The target is the BRCT domain of DNA ligase from Mycoplasmopsis pulmonis.

Target sequence: IQSTKLENKTFLITGTLEKPRDFYKNLIIQNGGIISSSISKKLDYLIVGQNPGSKEKKAMELNIKIIDEEFLKKMLE

Starting nanobody, numbered sequentially along the chain: QLQLVESGGGLVQAGGSMRLSCAASRNSDIGAMGWHRQAPGKQRELVAKIVFKYIKYADSVKGRFTISRDNTKNTVYLQMNSLKVEDTAVYYCAAENYELGRTYWGQGTQVTVSS

Computed backbone of the complex, before any changes:
Amino acid sequence: IQSTKLENKTFLITGTLEKPRDFYKNLIIQNGGIISSSISKKLDYLIVGQNPGSKEKKAMELNIKIIDEEFLKKMLE
Amino acid sequence: QLQLVESGGGLVQAGGSMRLSCAASRNSDIGAMGWHRQAPGKQRELVAKIVFKYIKYADSVKGRFTISRDNTKNTVYLQMNSLKVEDTAVYYCAAENYELGRTYWGQGTQVTVSS
């Protein structure tokens, strides 16, 4: 674990990001975050890339926080 | 402290239009912004919410209201067209600060739609 900046926060990635998803998943885990396998009310953050499916619509319905790659990088600064 | 400054509102005839604006005092860590409303004796309800390009509207306002956001000015707008008497309410701007896990609210602005 590289830090605890994302400790106890759950993340799901949808769409295409600048780097491969495994890069971001590892970055999140190294900073104490948890990768979720599905969208639900228990999810803290949905990271949205380009050409996302329907997950962002469900996140809006469930009041899940939606962030992008730049916001994630800012959380780690 | 994050402060939300609302403008617009007032009296308008049914069928008319009105635009609300809400400026946030700073840009940092604001995720979603939006509008809620509360009519007398009713619970506060979501009207519209915007995060990046993703938008949600209450069913009662779809096709009549349009939310938009200018991130360079930290300002969210609500264009209200084809207003109905049931749209009468105090409208509140909301901004979600993701880092603090806190929602900030504006002071509210009255919108009154007369028949």
């Amino acid at each position: 674990i590289q830090s605890t900046k994302l400790e106890n926060k759950t993340f799901l990635i949808t769409g295409t990001l600048e780097k491969p998803r495994d890069f971001y998943k590892n970055l999140i885990i190294q900073n104490g975050g948890i990768i979720s396998s599905s969208i639900s009310k228990k999810l803290d953050y949905l990271i949205v890339g380009q050409n996302p499916g329907s997950k962002e619509k469900k996140a809006m319905e469930l009041n899940i926080k939606i962030i992008d790659e730049e916001f994630l990088k800012k959380m780690l600064e | 402290q994050l402060q939300l400054v609302e403008s617009g509102g007032g009296l308008v005839q049914a069928g008319g239009s009105m635009r609300l604006s809400c400026a946030a005092s700073r840009n940092s860590d604001i995720g979603a912004m939006g509008w809620h409303r509360q009519a007398p004796g009713k619970q506060r309800e979501l009207v519209a919410k915007i995060v990046f390009k993703y938008i949600k509207y209450a069913d009662s306002v779809k096709g009549r209201f349009t939310i938009s956001r200018d991130n360079t000015k930290n300002t969210v707008y609500l264009q209200m067209n084809s207003l109905k008497v049931e749209d009468t309410a105090v409208y509140y701007c909301a901004a979600e600060n993701y880092e603090l896990g806190r929602t900030y609210w504006g002071q509210g602005t009255q919108v009154t739609v007369s028949s």

All structures and effects described here come from computation, and none has been measured in an experiment.

What does leucine in place of Glu99, in the nanobody's CDR3 loop, do to the starting design?

It is predicted to boost binding greatly. The glutamate has no steady contact with the target, whereas the leucine rests against Phe71 and Met75 on a target helix. Next door, the binder's Tyr98 gains a backbone hydrogen bond to the target's Tyr45. A nonpolar side chain probably suits this greasy helix face much better than a carboxylate, which prefers to stay in water. This mutant becomes the baseline, the design on which further replacements are made and against which they are judged.

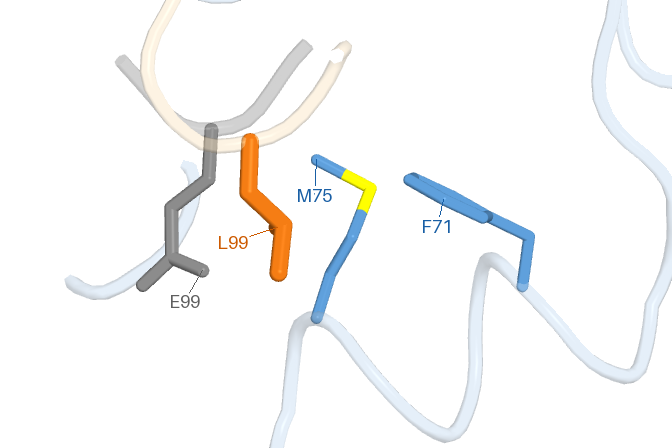
Leucine in place of Glu99 beside target Phe71 and Met75, with the old side chain gray, the new one orange and the target's residues blue. Here and below, any dashes link polar atoms that lie close in one sampled model; some don't hold up in repeat predictions, and the text doesn't count them.

How does the binder fare with aspartate in place of Leu99?

Predicted binding diminishes sharply. The leucine that lies against the target's Phe71 and Met75 is gone, and the nanobody can no longer be placed on the target with confidence. Aspartate is short and charged, so the result fits the inference that an acid is a poor partner for this nonpolar surface. Leu99 stays.

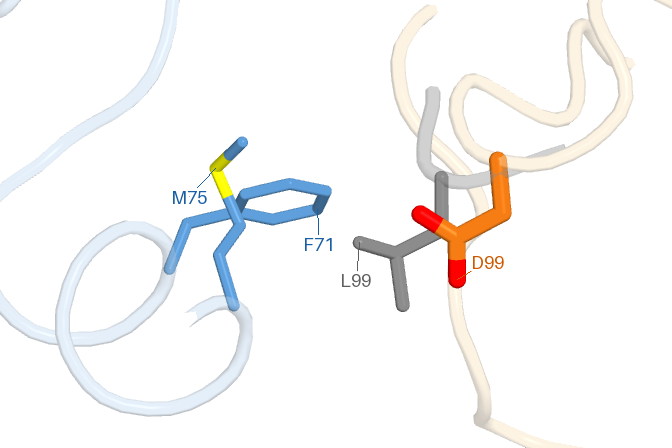
Aspartate in place of Leu99, with target Phe71 and Met75.

What about a mutant in CDR2, with asparagine in place of Lys49 and histidine in place of Tyr54?

The pair is predicted to diminish binding greatly. In the baseline, Lys49 touches the target's Met60 and hydrogen bonds to its Asn63, while Tyr54 lies against target Glu56, Met60 and Ile66. The mutant has no reliable pose. Asparagine may lack the reach of lysine, and histidine offers a smaller, more polar ring, but their effects cannot be separated here. Neither is kept.

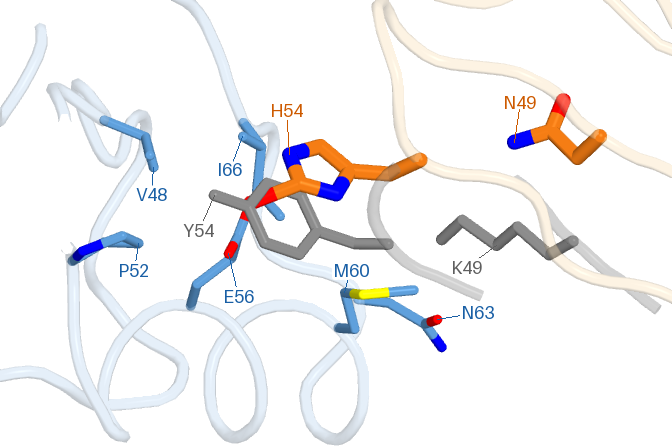
Asparagine in place of Lys49 and histidine in place of Tyr54, near target Glu56, Met60, Asn63 and Ile66.

What happens in CDR1 with phenylalanine in place of Asp29?

A large boost in binding is predicted. The aspartate forms a salt bridge with the target's Lys74. The phenylalanine gives that up and settles against target Phe71, Lys74 and Met75, while the binder's Leu99 loses touch with Phe71 and keeps Met75. Covering this helix face, perhaps including the hydrocarbon stem of the lysine, appears to be worth more than pairing the charges. Phe29 joins Leu99 in the baseline.

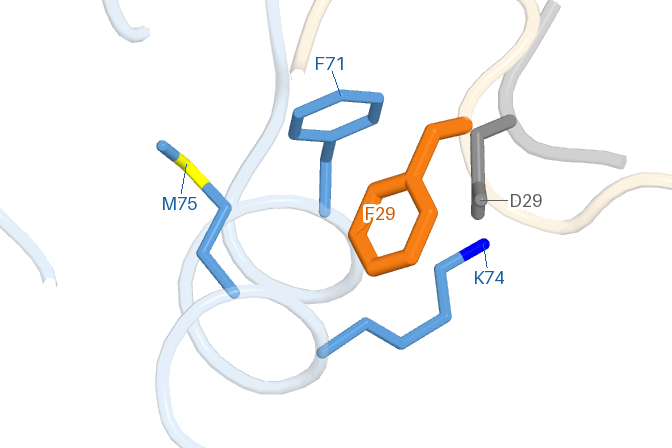
Phenylalanine in place of Asp29, with target Phe71, Lys74 and Met75.

What is the effect of valine in place of the binder's Tyr54?

This replacement is predicted to diminish binding greatly. Valine touches the same target residues as tyrosine, namely Glu56, Met60 and Ile66, so its list of partners does not explain the drop. The binder's Lys49 does lose its hydrogen bond to target Asn63. A small branched side chain may cover the patch less fully than a ring and let the loop shift. The baseline keeps Tyr54.

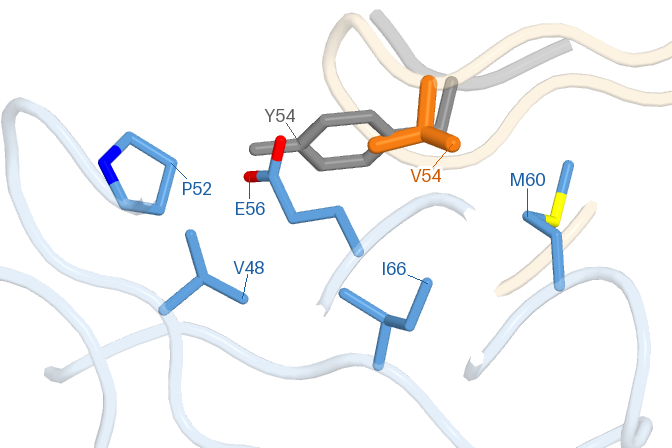
Valine in place of Tyr54, among target Val48, Pro52, Glu56, Met60 and Ile66.

What if the nanobody carries aspartate in place of Phe29 together with serine in place of Phe52?

Binding is predicted to diminish steeply, and no trustworthy pose emerges. Rings disappear from separate parts of the interface: Phe29 from the helix bearing target Phe71, Lys74 and Met75, and Phe52 from target Val48, Ile66, Ile67 and Asp68. The first replacement undoes an earlier gain, but this mutant alone cannot show how much the serine adds to the loss. The baseline is unchanged.

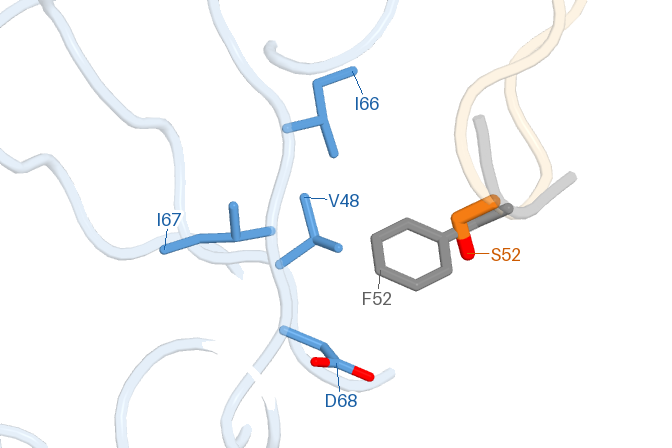
Serine in place of Phe52, with the mutant laid onto the earlier design's pose beside target Val48, Ile66, Ile67 and Asp68.

How does a mutant with alanine in place of Tyr54 and arginine in place of Tyr98 compare?

Its predicted binding is greatly diminished. Alanine removes the ring that meets target Glu56, Met60 and Ile66. Arginine replaces a residue that lies against target Lys65, Ile66, Ile67 and Phe71 and makes a backbone hydrogen bond to Tyr45. The modelled complex is too uncertain to reveal new contacts, and either replacement could be responsible. Both are dropped.

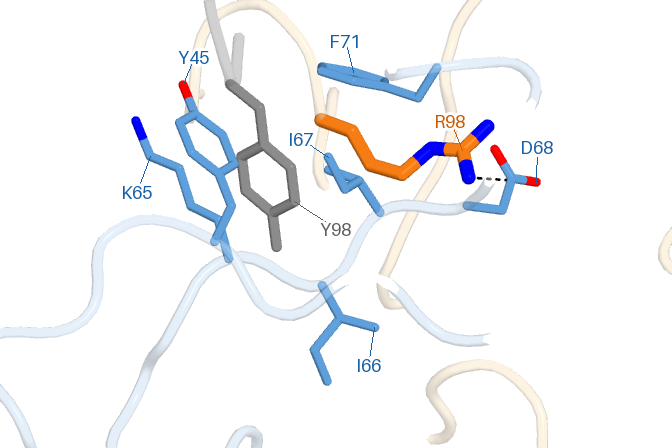
Arginine in place of Tyr98, with target Tyr45, Lys65, Ile66, Ile67, Asp68 and Phe71.

What does serine in place of Phe52 do on its own?

It is predicted to diminish binding, though less severely than when paired with Asp29. The phenylalanine spans target Val48, Ile66, Ile67 and Asp68, whereas serine makes no lasting contact. It is probably too small and polar to cover this largely nonpolar stretch of strand, and it is not carried forward.

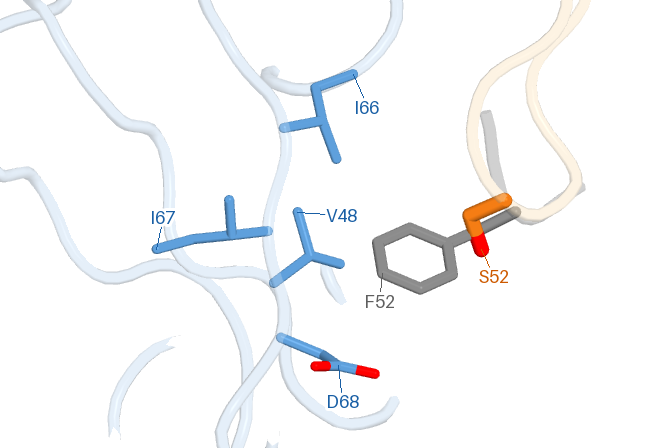
Serine in place of Phe52, near target Val48, Ile66, Ile67 and Asp68.

And arginine in place of Tyr98, by itself?

This single replacement is enough to diminish predicted binding greatly. The tyrosine sits against target Lys65, Ile66, Ile67 and Phe71, but with arginine the nanobody finds no convincing position. A flexible, positively charged side chain is plausibly a poor match for a nonpolar site bordered by a lysine. Tyr98 remains in the baseline.

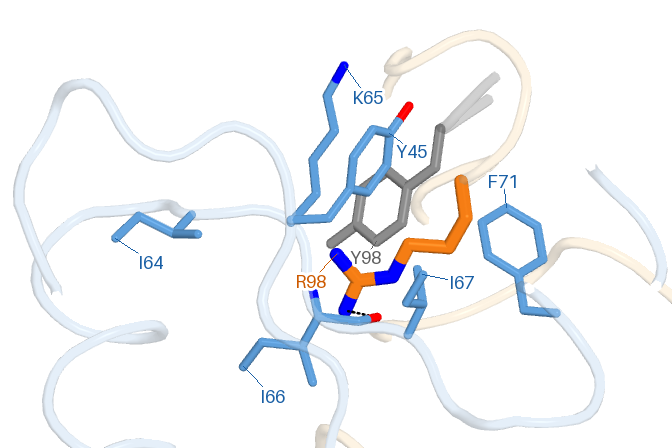
Arginine in place of Tyr98, among target Tyr45, Ile64, Lys65, Ile66, Ile67 and Phe71.

How does the same site respond to methionine in place of Tyr98?

Methionine, too, is predicted to diminish binding greatly, and it leaves the pose uncertain. Since it is uncharged and hydrophobic, charge cannot be the whole story at this position. The surface around target Ile67 and Phe71 seems to call for a flat, rigid ring, which a flexible chain cannot imitate. The mutant is set aside.

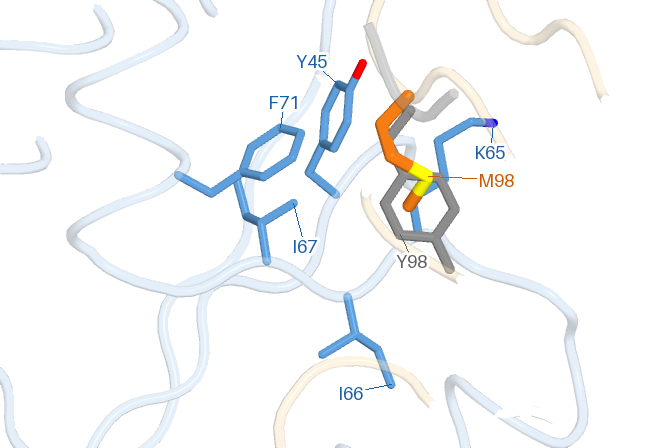
Methionine in place of Tyr98, with target Tyr45, Lys65, Ile66, Ile67 and Phe71.

What comes of threonine in place of Val51 along with leucine in place of Phe52?

Together they are predicted to diminish binding greatly. Val51 touches target Met60 and Ile66, but threonine holds only Met60. Leucine keeps target Ile66 and Asp68 while losing Val48 and Ile67. Elsewhere in CDR2, Lys49 loses its hydrogen bond to target Asn63, and Tyr54 parts from target Glu56 and Ile66. The whole loop appears to sit less snugly, possibly because threonine brings a hydroxyl to a nonpolar spot, although the pair does not isolate that cause. The baseline stands.

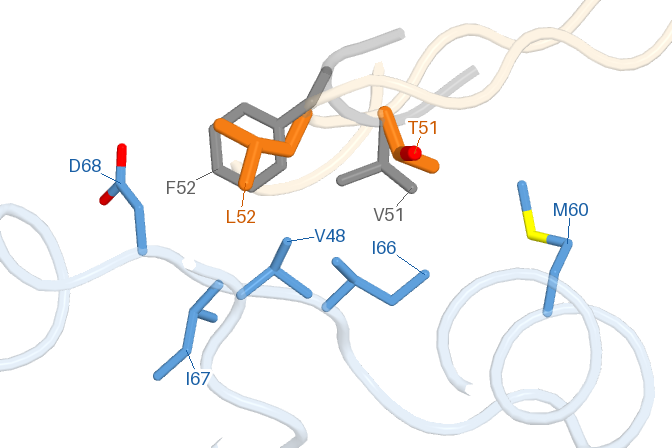
Threonine in place of Val51 and leucine in place of Phe52, with target Val48, Met60, Ile66, Ile67 and Asp68.

What does valine in place of Leu99 do in CDR3?

Predicted binding stays about the same. Both side chains touch the target's Met75. With the binder's Phe29 now covering much of that helix face, a smaller nonpolar residue seems sufficient here. It brings no clear gain, so Leu99 is retained.

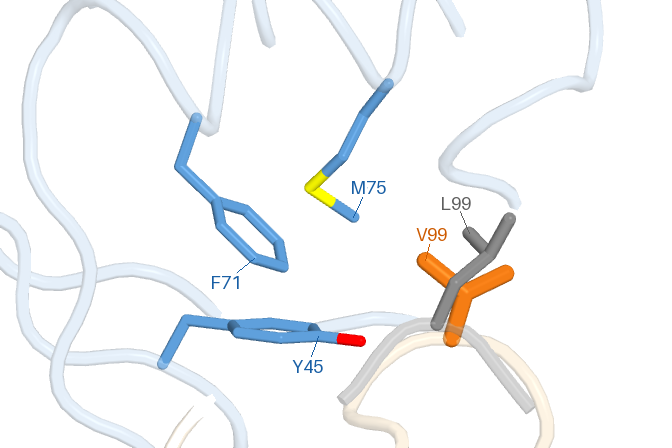
Valine in place of Leu99, near target Tyr45, Phe71 and Met75.

What is the result of glutamate in place of Tyr98?

The mutant's binding is predicted to diminish sharply. An acid could in principle pair with the target's Lys65, but no dependable pose supports that idea. As with arginine and methionine, the likely cost is the loss of the ring against target Ile66, Ile67 and Phe71. The replacement is not kept.

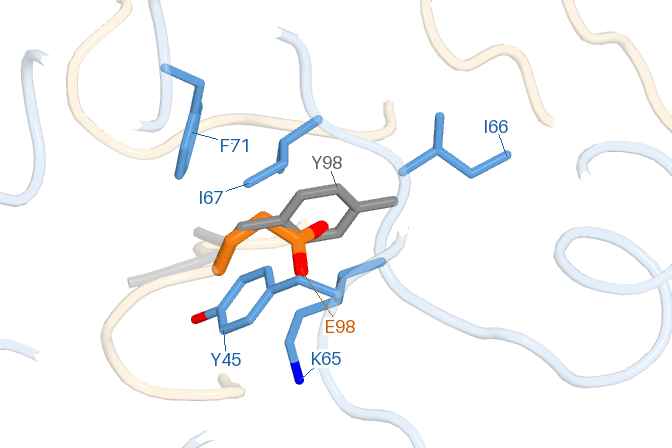
Glutamate in place of Tyr98, with the mutant laid onto the earlier design's pose beside target Tyr45, Lys65, Ile66, Ile67 and Phe71.

What comes of leucine in place of Phe52 along with phenylalanine in place of Tyr98?

This pair is predicted to boost binding. Leu52 touches target Ile66, Ile67 and Asp68, giving up Val48. Phe98 lies against target Lys65, Ile67 and Phe71, giving up Ile66, and it keeps the backbone hydrogen bond to target Tyr45, so that bond does not need the binder's tyrosine hydroxyl. The contacts do not explain the gain, and neither replacement can take the credit alone. Leu52 is evidently acceptable in this setting, which casts some suspicion on Thr51 in the earlier pairing. Both Leu52 and Phe98 enter the baseline.

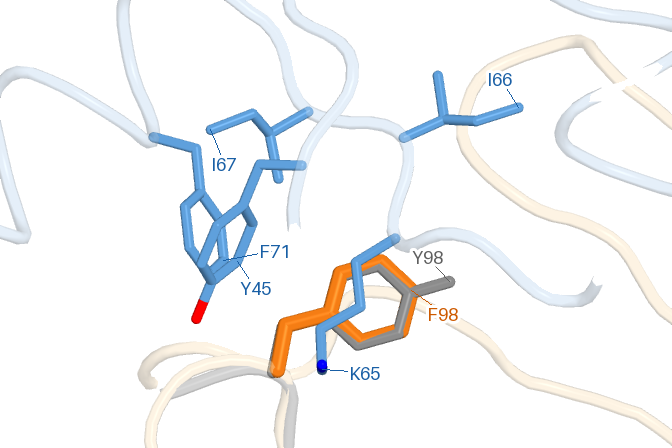
Phenylalanine in place of Tyr98, with target Tyr45, Lys65, Ile66, Ile67 and Phe71.

How does phenylalanine in place of the binder's Tyr54 perform?

It leaves predicted binding essentially unchanged. The ring still meets target Glu56, Met60 and Ile66, and now reaches Val48 as well. Set beside the large loss with valine, this suggests that the ring matters and the hydroxyl adds little. The baseline continues with tyrosine.

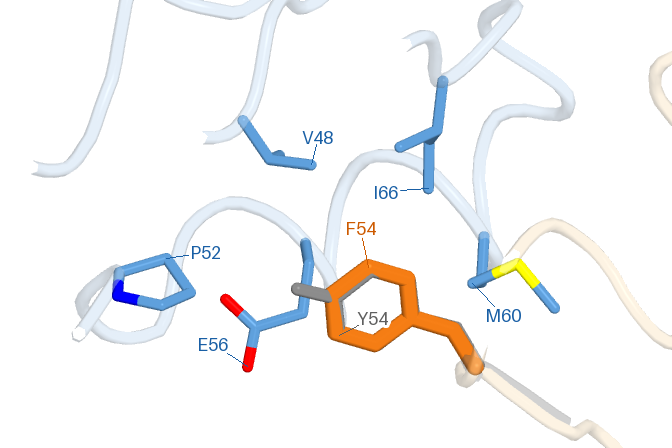
Phenylalanine in place of Tyr54, among target Val48, Pro52, Glu56, Met60 and Ile66.

What happens with valine in place of Leu52?

Valine is predicted to diminish binding. It holds on to target Ile66 and Ile67 but no longer reaches Asp68, and over in CDR3, Leu99 loses its contact with target Met75. Together with the serine result, this implies that position 52 needs some length as well as nonpolar character. Leu52 stays.

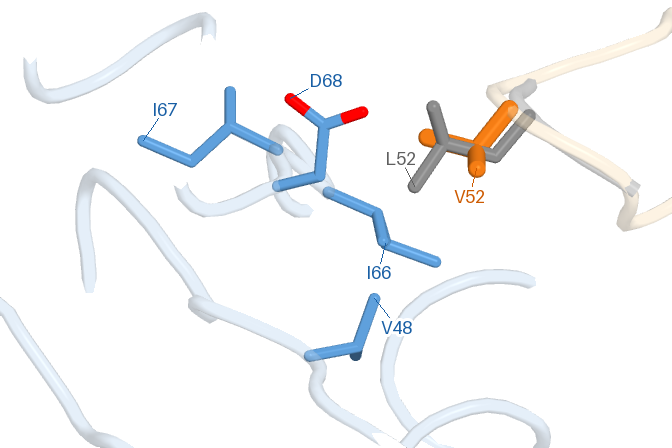
Valine in place of Leu52, with target Val48, Ile66, Ile67 and Asp68.

What about asparagine in place of Lys49 combined with leucine in place of Val51?

Predicted binding is greatly diminished. In the baseline, Lys49 hydrogen bonds to target Asn63, and Val51 fits against target Met60 and Ile66. The mutant cannot be positioned reliably. Asparagine may fall short of its partner, or leucine may crowd a space suited to valine. Both mutants containing Asn49 fare badly, but each carries a second replacement, so the cause remains open. Neither replacement is adopted.

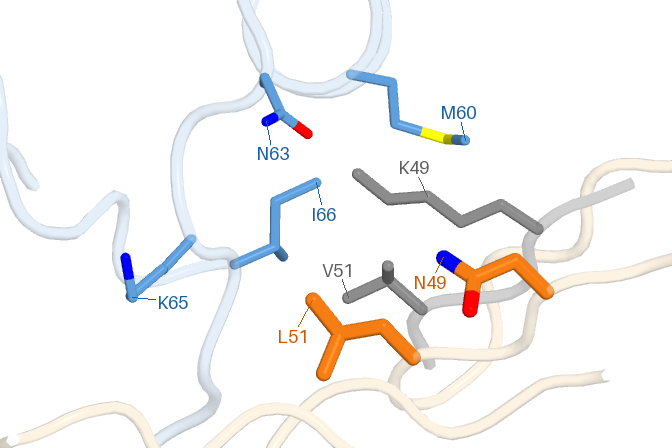
Asparagine in place of Lys49 and leucine in place of Val51, near target Met60, Asn63, Lys65 and Ile66.

What does histidine in place of Phe98 do?

It is predicted to diminish binding. Histidine preserves the backbone hydrogen bond to target Tyr45 and the contacts with Lys65 and Phe71, but it loses Ile67, and the binder's Leu52 slips away from target Ile66. A ring seems able to maintain the pose where arginine, methionine and glutamate cannot, yet this smaller, more polar one probably covers the site less well. Phe98 is retained.

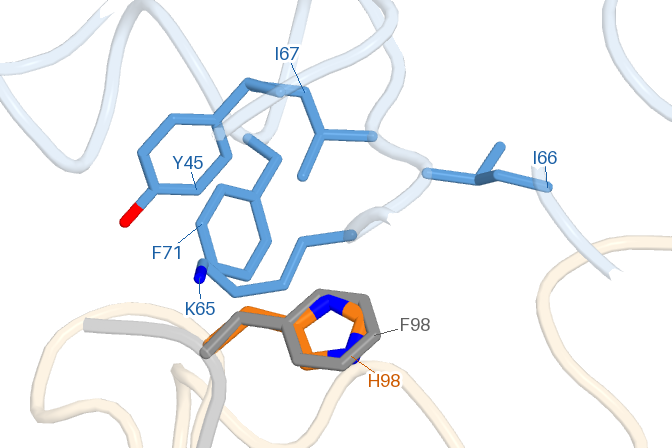
Histidine in place of Phe98, with target Tyr45, Lys65, Ile66, Ile67 and Phe71.

Which design comes out best overall?

It is the nanobody with phenylalanine in place of Asp29, leucine in place of Phe52, phenylalanine in place of Tyr98 and leucine in place of Glu99. Together these are predicted to boost binding greatly over the start, and the interface is modelled with confidence.

Final sequence: QLQLVESGGGLVQAGGSMRLSCAASRNSFIGAMGWHRQAPGKQRELVAKIVLKYIKYADSVKGRFTISRDNTKNTVYLQMNSLKVEDTAVYYCAAENFLLGRTYWGQGTQVTVSS

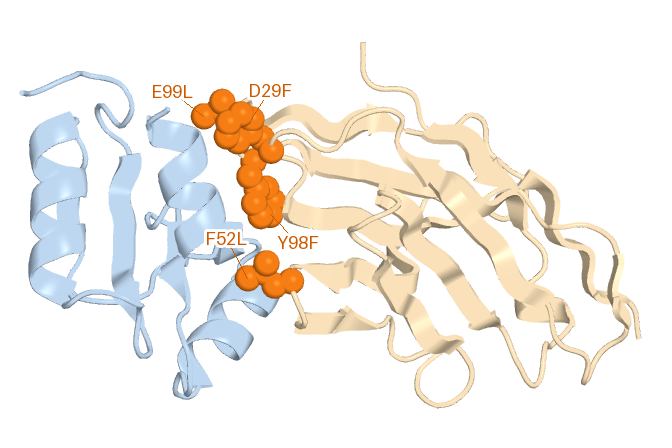
The whole final complex, with the target pale blue, the binder pale orange and the side chains that differ from the start shown as orange spheres.

What, then, does this target want from a binder?

The predictions favor nonpolar cover over the target's strand from Lys65 to Ile67 and the nearby helices. On the helix bearing target Phe71, Lys74 and Met75, they favor phenylalanine at binder position 29, even at the cost of a salt bridge, with leucine or valine at 99. Binder position 98 does best with a six-membered aromatic ring against target Ile67 and Phe71, along with a backbone hydrogen bond to Tyr45.

In CDR2, they favor tyrosine or phenylalanine at 54, against target Met60 and Ile66, and a sizeable hydrophobic residue at 52, with Leu52 and Phe98 the best combination tried. The binder's Val51 and Lys49, the latter bonded to target Asn63, are worth keeping, though the evidence for both comes only from double mutants. The predictions argue against acids at 29 and 99, charged or flexible chains or histidine at 98, and small side chains at 52 and 54.